User: The target is a mannose-specific PTS system IIA component from Erysipelotrichaceae: MRKILIASHGKFAEGVVDTVTFFAGEQNISFICAYIDNQSLQEKIEVALQDIKEEDELVIFTDLLGGSVNRAFLPYLQRQHTHIITGVNLAVILEIVAKQDDYLMNEEVNAIVNEAQKQLVYLNCYEVMTSEDDE
The starting antibody Fv is: VH: EVKLEESGGGLVQPGGSMKLSCVASGFNFEGSEMNWVRQSPEKGLEWVAEILPEQDKDGTHYAESVKGRFTISRDDSKSSVYLQMNNLRPEDTGIYYCTRAWLVSEDYWGQGTLVTVSA VL: DIVLTQSPASLAVSLGQRATISCRASESSNGLVIVILNWFQQKPGQPPKLLIYSNSNLASGVPARFSGSGSGTDFSLNIHPMEEDDIAMYFCQQTFIYPITFGGGTKLEIK

Computed backbone of the complex, before any changes:
């Protein structure tokens, strides 16, 4: 079974899950909002992952590359069927949510990330392709 | 105007104890990751300890050379971070900097406080 | 631990020319090679000052004559053109994998 966990500094993760539910309906997604209360990040991770079985696929999304929330999941990086994706946007999360139940291959996940990166644009400088048929 | 002011350094004999303080202003201290970094001529720059925006020990990390001897702590009501140093050794000698981590790097450093461990 | 090896240890560059400082990262003890590299400048009697974060991003207020490049295990800091204000020690740092580590430093002087 694919288990999806979104973790962030503050309430970003909660908002992302709410938005994913808006677009895709109820999904099997857990979230962690770090540093908002007296429960430590490590305790929240332990609770969120307490029911994970060896055969489960785990996809973890974090907010900032190299941030403390991202670093907290490094112990899981070498777990089988585990993918850690950081610096997320809505596009990468929605794409993963839409995938079939088969285990994701690393190459497939990397391709999804590469495509999702194209959705972060500065629209004021974003060029629109025009036909070369013009004069 | 971010300000970090360390205090508490001085001369101490091997095996002694010392507590460093750092008072912060000009930013949201409660939400910030803070570090101690030390510098000596022999070892250069050395990360010592990190404290996350948490109040318990799960939010602290230490260099192996100081683990079990040093304790980092914070008091958000005073915008302060502390370093309790026990069983000090001559190799702990150096200038100790309090730093704020912004994203993935220490973008602000205090002026440092000198710790000298000598018989 | 990820060991950062800076080269050269000392470098003298004529005004207006290019200075290049290298930082090479070892693998971690558990085989991870994920390095986010920062560069610091330190002038005598002052704390380090952040120049470059996350391999290539200029910190606020840093002149465009500074640039960072590299990935994986090999990284460089470039200063072009060299100015008198750039006489300092330069340190690389990795922050992703515990323990956080620094390079040994490079002394930059005018030739």
């Amino acid at each position: 079974m694919r288990k999806i966990l979104i973790a962030s500094h503050g309430k970003f993760a909660e908002g992302v899950v709410d938005t994913v539910t808006f677009f895709a309906g109820e999904q099997n997604i857990s979230f962690i909002c770090a540093y908002i209360d007296n429960q430590s990040l490590q305790e929240k991770i332990e609770v969120a992952l307490q029911d994970i079985k060896e055969e489960d696929e785990l996809v973890i999304f974090t907010d900032l590359l190299g941030g403390s929330v991202n670093r907290a999941f490094l112990p899981y990086l070498q777990r089988q069927h585990t993918h850690i994706i950081t610096g997320v946007n809505l596009a990468v999360i929605l794409e993963i949510v839409a995938k079939q139940d088969d285990y994701l291959m690393n190459e497939e996940v990397n391709a999804i990330v590469n495509e999702a990166q194209k959705q972060l644009v500065y629209l004021n400088c974003y060029e629109v392709m025009t036909s070369e048929d013009d004069e | 105007e971010v300000k970090l002011e360390e205090s508490g350094g001085g001369l101490v004999q091997p095996g002694g104890s010392m507590k460093l303080s750092c008072v912060a202003s000009g930013f949201n201290f409660e939400g910030s990751e803070m570090n101690w970094v030390r510098q000596s001529p022999e070892k250069g720059l050395e990360w010592v300890a990190e404290i996350l925006p948490e109040q318990d020990k799960d939010g602290t990390h230490y260099a192996e050379s100081v683990k079990g001897r040093f304790t980092i702590s914070r008091d958000d009501s005073k915008s302060s971070v502390y370093l309790q140093m026990n069983n000090l050794r001559p190799e702990d000698t150096g200038i100790y900097y309090c730093t704020r981590a912004w994203l993935v790097s220490e973008d602000y450093w205090g002026q440092g406080t000198l710790v000298t461990v000598s018989a | 631990d990820i060991v950062l090896t800076q080269s050269p240890a000392s470098l003298a560059v004529s005004l207006g020319q290019r200075a290049t400082i290298s930082c090479r990262a070892s693998e971690s003890s558990n085989g991870l090679v994920i390095v986010i590299l920062n560069w610091f400048q330190q002038k005598p009697g002052q704390p380090p000052k952040l120049l470059i974060y996350s391999n290539s991003n200029l910190a606020s207020g840093v002149p465009a004559r500074f640039s960072g490049s590299g990935s994986g295990t090999d990284f460089s800091l470039n200063i072009h053109p060299m100015e008198e204000d750039d006489i300092a020690m330069y340190f690389c740092q990795q922050t992703f994998i515990y323990p956080i580590t620094f390079g040994g430093g490079t002394k930059l002087e005018i030739k």
Where does it sit?

Advisor: It covers target loops around Y35 and L64 to G67, and a helical stretch including S68, R71 and L74. H: and L: mark the antibody's heavy and light chains, each numbered sequentially; unprefixed residues are the target's. All structures and binding outcomes here are computed, not measured.

User: H:E33 forms a salt bridge with R71, H:L52 rests on S68, and H:E54 touches Y35 and S40 and hydrogen-bonds to the L41 backbone. Is binding lost with H:E33Q+H:L52H+H:E54P?

Advisor: Yes, predicted binding declines. Glutamine and histidine make only glancing contacts, and proline has no stable partner. Losing both a charge pair and a hydrogen bond probably hurts.

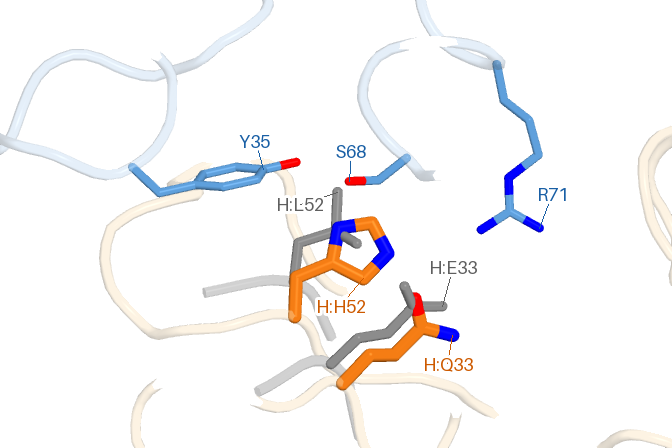
H:E33Q and H:L52H near Y35, S68 and R71, with old side chains gray, new ones orange and target residues blue. The close-ups each come from a single predicted structure, whose polar contacts are dashed; the discussion ignores those that don't recur across predictions.

User: L:Y98 hydrogen-bonds to R71. Evaluate L:Y98S: better binder, worse binder, or equivalent?

Advisor: Equivalent, as modelled. Serine loses the bond, which suggests it contributes little. The starting sequence remains the working design.

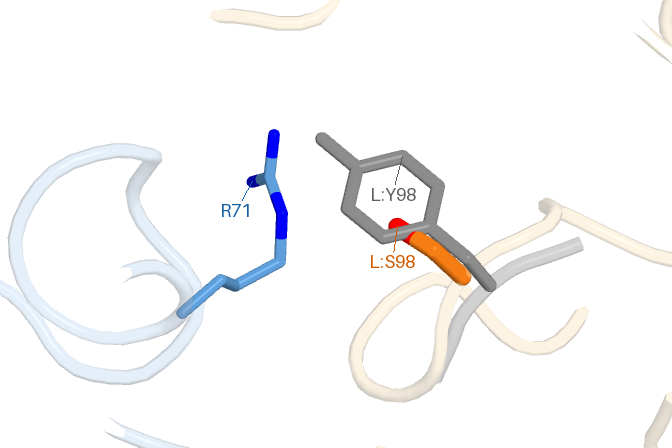
L:Y98S beside R71.

User: H:A101, in CDR-H3, has no consistent target contact. How is the favourability of binding affected by H:A101R?

Advisor: It is predicted to go up, so this becomes the working design. The arginine lies near R71, a like charge, which does not explain the gain.

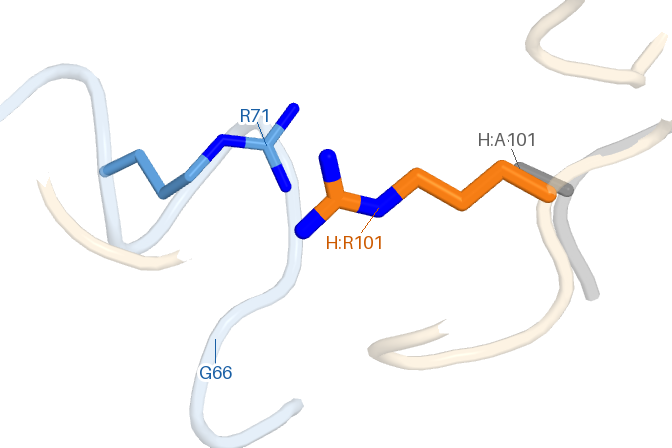
H:A101R with G66 and R71.

User: L:F96 lies against G66, N70, R71 and L74. Would the antibody bind better or worse after L:F96L?

Advisor: Worse, the prediction says. Leucine keeps only L74, and H:V104 loses G66. In this setting, the smaller side chain seems to leave the patch underfilled.

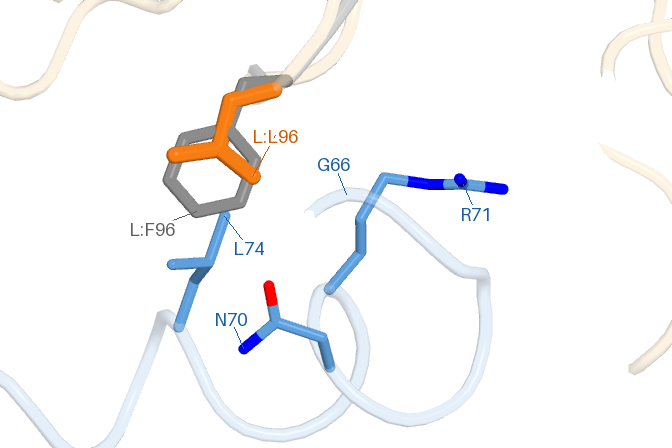
L:F96L with G66, N70, R71 and L74.

User: H:Q55 grazes N38, H:L103 packs against L64, and H:E106 has no regular partner. Is binding gained or reduced with H:Q55L+H:L103G+H:E106F?

Advisor: Gained, computationally, and all three carry forward. H:L55 still grazes N38, H:F106 makes no lasting contact, and H:G103 skims L64 through G67 and R71. H:E33 now packs on S68, H:R101 on R71, and H:V104 on L65. Glycine may let the loop settle closer, though its effect is not isolated.

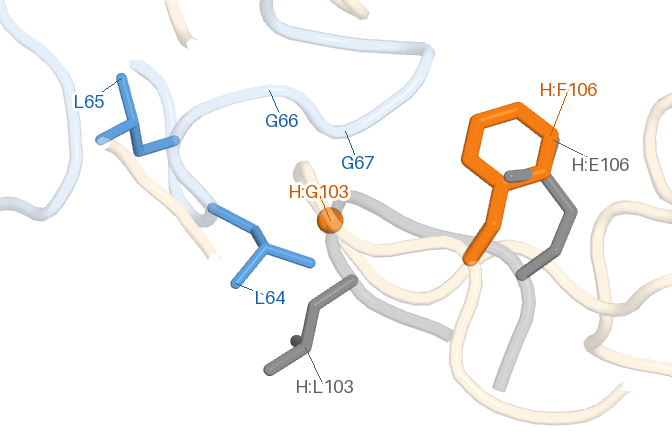
H:L103G and H:E106F with L64, L65, G66 and G67.

User: H:D58 sits near the like-charged E43, L:T95 brushes R71, and L:F96 covers G66, N70, R71 and L74. Is binding lost with H:D58Y+L:T95N+L:F96L?

Advisor: Yes, predicted binding falls sharply. Tyrosine and asparagine find no stable partners, and leucine keeps only R71 and L74. H:E33 and H:L52 also lose packing on S68, so the damage may spread across the interface.

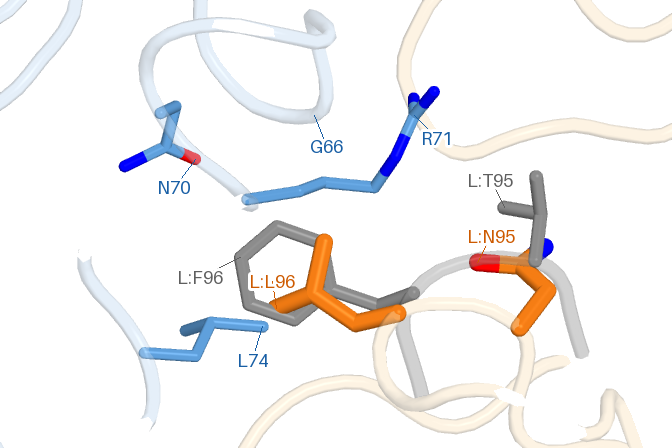
L:F96L and L:T95N with G66, N70, R71 and L74.

User: H:E33 hydrogen-bonds to S68 and pairs with R71, L:G31 barely reaches Q78, and L:F96 covers its usual patch. Evaluate H:E33W+L:G31Q+L:F96Y.

Advisor: A worse binder, by prediction. The pose shifts, tryptophan rests on G67, and glutamine has no firm contact. Tyrosine adds hydrogen bonds to N70 and R71, but H:E54 trades S40 and L41 for H9 and S68. The new bonds apparently cannot offset the lost anchors.

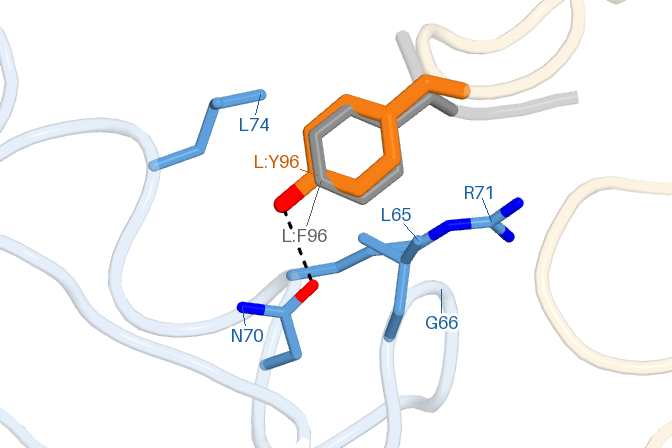
L:F96Y with L65, G66, N70, R71 and L74.

User: L:L32 and L:I34 both touch L77, and L:F96 spans G66, N70, R71 and L74. How does binding respond to L:L32I+L:I34P+L:F96L?

Advisor: Its predicted favourability rises, making this the working design. L:I32 packs against L77 and Q78, and L:V33 gains L74, while L:P34 loses contact and L:L96 touches only lightly. Since L:F96L alone hurt earlier, a reshaped CDR-L1 may compensate along the helix.

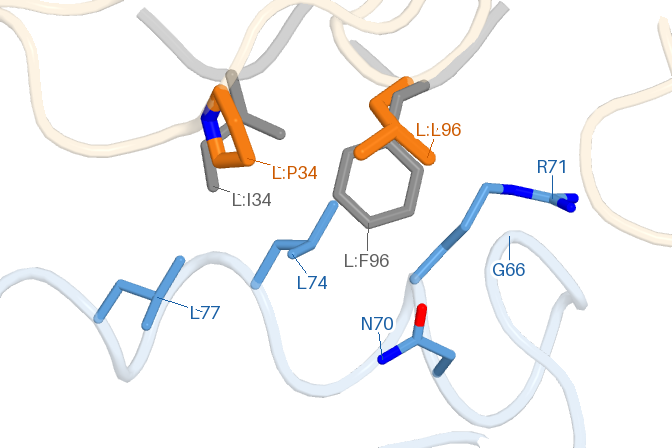
L:F96L and L:I34P with G66, N70, R71, L74 and L77.

User: H:R101 now hydrogen-bonds to the G66 backbone and lies against R71. L:S54 grazes L65, and L:Y98 bonds to R71. Would it bind better or worse after H:R101Y+L:S54G+L:Y98G?

Advisor: Much worse, as modelled. Tyrosine only skims G66 and R71, both glycines lose contact, and H:E33 lets go of S68. With L:Y98S tolerated earlier, losing arginine's reach to the backbone is a likely cause.

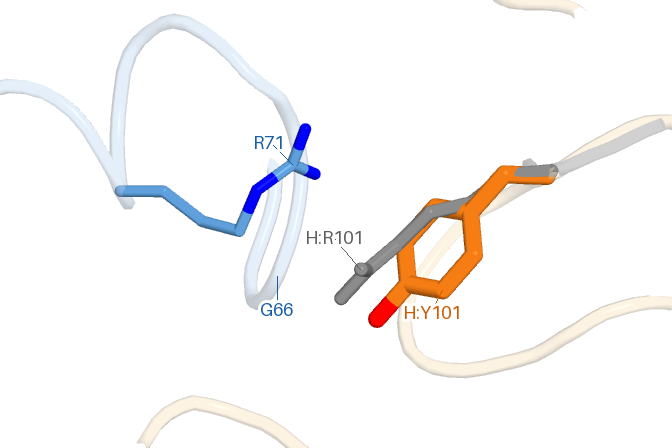
H:R101Y with G66 and R71.

User: H:R101 holds G66, H:G103 skims the L64 loop, and L:I36 touches L65. Is binding gained or reduced with H:R101L+H:G103D+L:I36L?

Advisor: Greatly reduced, in the prediction. L:L36 keeps L65, but H:L101 cannot donate arginine's hydrogen bond, and H:D103 brings a charge near a nonpolar loop. Both may contribute. H:W102 also loses L64, and L:I32 loses L77 and Q78.

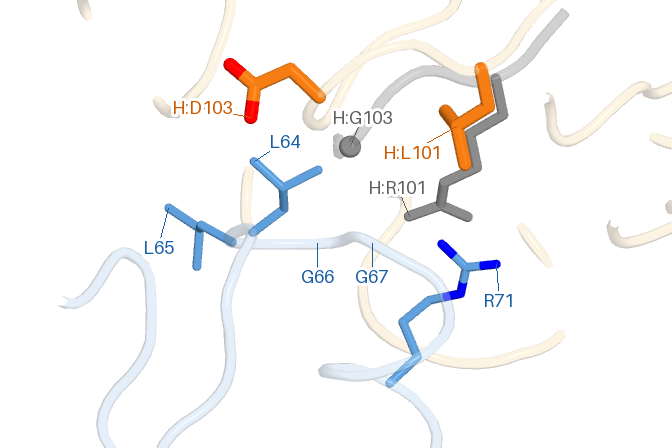
H:G103D and H:R101L with L64 through G67 and R71.

User: H:P53 and H:E54 rest on Y35, the latter also engaging S40 and L41, and H:V104 packs against L65. Is binding lost with H:P53S+H:E54G+H:V104N?

Advisor: Yes, it is expected to weaken. Glycine loses those contacts, serine barely meets Y35, and asparagine only brushes L65 and G66. Smaller or more polar residues probably cover these surfaces poorly.

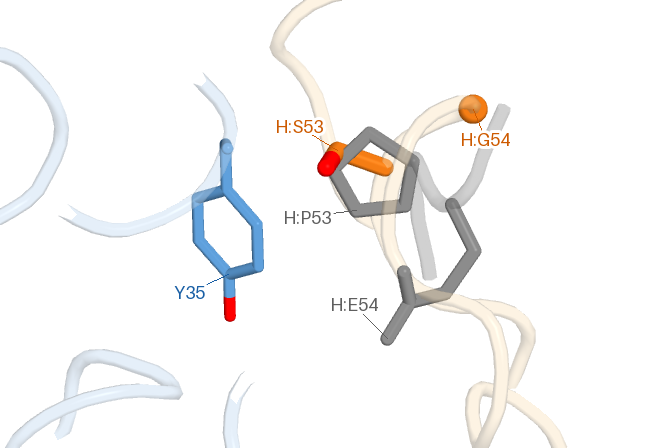
H:E54G and H:P53S near Y35, with the old binder laid onto the new pose.

User: H:E33 grips S68 and R71, H:P53 touches Y35, and H:L55 lies on Y35 and D37. Evaluate H:E33G+H:P53N+H:L55Y.

Advisor: A far worse binder, by prediction. Asparagine keeps Y35, but glycine and tyrosine make no lasting contact, and H:E54 loses Y35, S40 and L41. Both acidic anchors are disengaged, which plausibly explains the large drop.

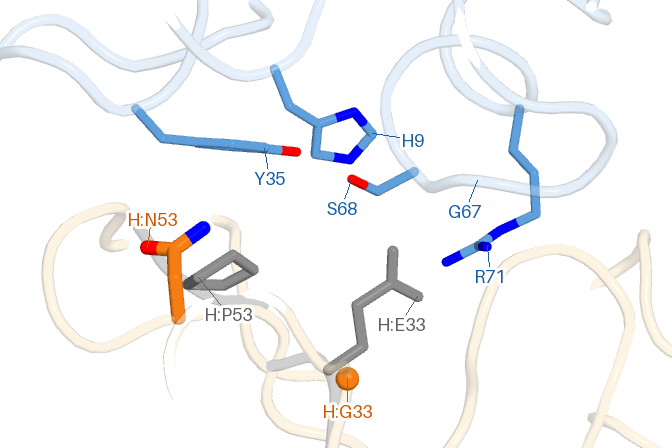
H:E33G and H:P53N with H9, Y35, G67, S68 and R71.

User: H:L55 contacts Y35 and D37, L:I32 contacts L77 and Q78, and L:I97 has no stable partner. How is binding affected by H:L55Q+L:I32R+L:I97V?

Advisor: Its computed favourability hardly moves, so the working design stays. Glutamine and valine have no firm contacts, and arginine keeps L77. New contacts from H:D58 to S40 and Q42, and from L:V33 to L77, may balance the losses.

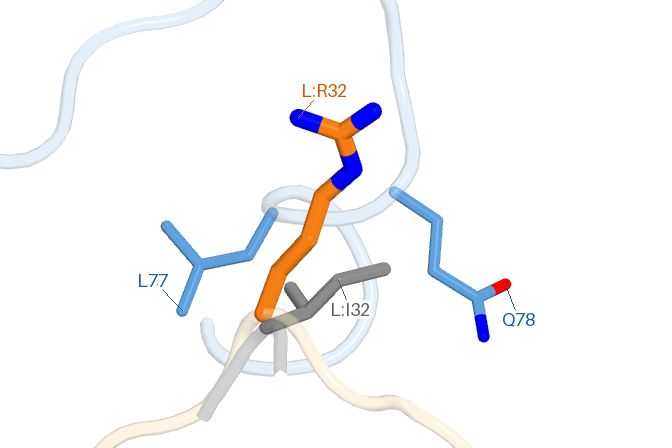
L:I32R with L77 and Q78.

User: H:D58 currently has no steady contact, H:W102 rests on L64, and L:Y98 bonds to R71. Would it bind better or worse after H:D58A+H:W102F+L:Y98L?

Advisor: Better, according to the prediction, and all three are kept. Alanine grazes S40, phenylalanine retains L64, and leucine gives up the R71 bond. These contacts offer no clear reason for the gain.

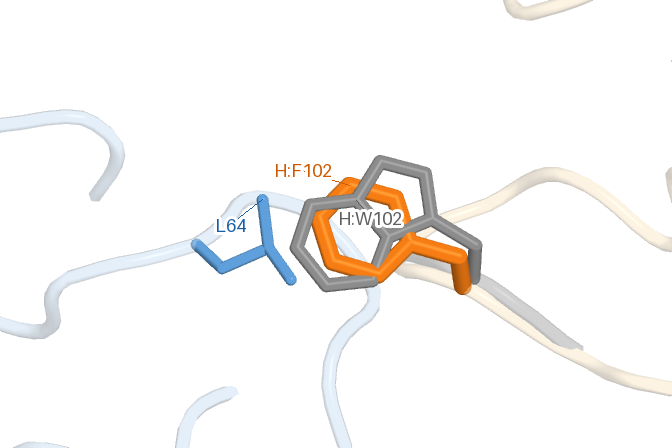
H:W102F beside L64.

User: H:K57 has no regular partner, L:S29 hydrogen-bonds to Q78, and L:V33 lightly touches L74 and L77. Is binding gained or reduced with H:K57E+L:S29P+L:V33T?

Advisor: Neither; predicted binding is about the same, and the working design stands. Glutamate stays unengaged and proline loses the bond, perhaps offset by threonine packing on L74 and L77, and L:N30 on Q78.

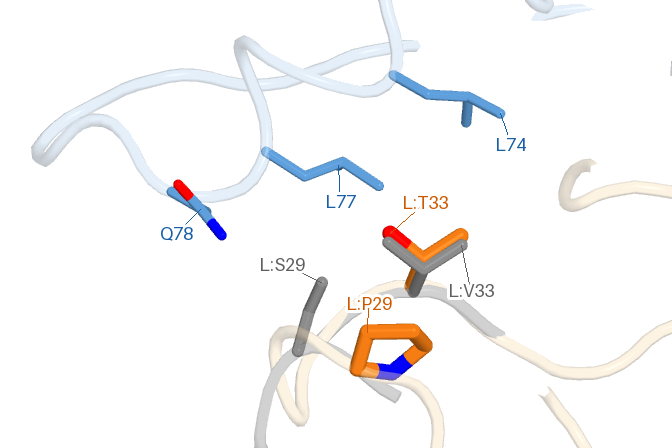
L:V33T and L:S29P with L74, L77 and Q78.

User: Which design comes out best?

Advisor: It carries H:Q55L+H:D58A+H:A101R+H:W102F+H:L103G+H:E106F and L:L32I+L:I34P+L:F96L+L:Y98L. It is predicted to bind far better than the start, with a confidently modelled interface.
Its sequence is: VH: EVKLEESGGGLVQPGGSMKLSCVASGFNFEGSEMNWVRQSPEKGLEWVAEILPELDKAGTHYAESVKGRFTISRDDSKSSVYLQMNNLRPEDTGIYYCTRRFGVSFDYWGQGTLVTVSA VL: DIVLTQSPASLAVSLGQRATISCRASESSNGIVPVILNWFQQKPGQPPKLLIYSNSNLASGVPARFSGSGSGTDFSLNIHPMEEDDIAMYFCQQTLILPITFGGGTKLEIK

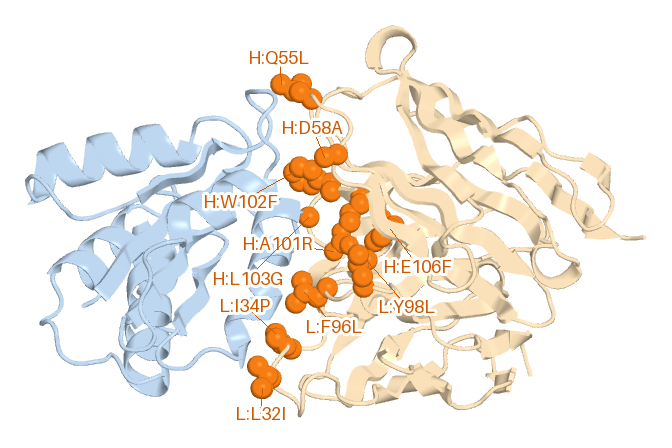
The final complex, with the target pale blue, the binder pale orange and side chains that differ from the start as orange spheres.

User: What does this target want from a binder?

Advisor: The predictions favor acidic residues at H:33 and H:50 pairing with R71, with H:E33 also bonding to S68, and glutamate at H:54 reaching the L41 backbone. They favor arginine at H:101, which bonds to the G66 backbone despite the nearby positive charge, and probably glycine at H:103.

Nonpolar side chains supply the packing: H:P53 and H:L55 on Y35, H:F102 on L64, H:V104 and L:I36 on L65, L:L96 on L74, and L:I32 on L77. The hydrogen bond from L:Y98 looks dispensable.

Avoid replacing H:E33, H:E54 or H:R101: every design doing so fares worse in the predictions, though always alongside other replacements. Shrinking L:F96 is also disfavored, except together with the CDR-L1 changes.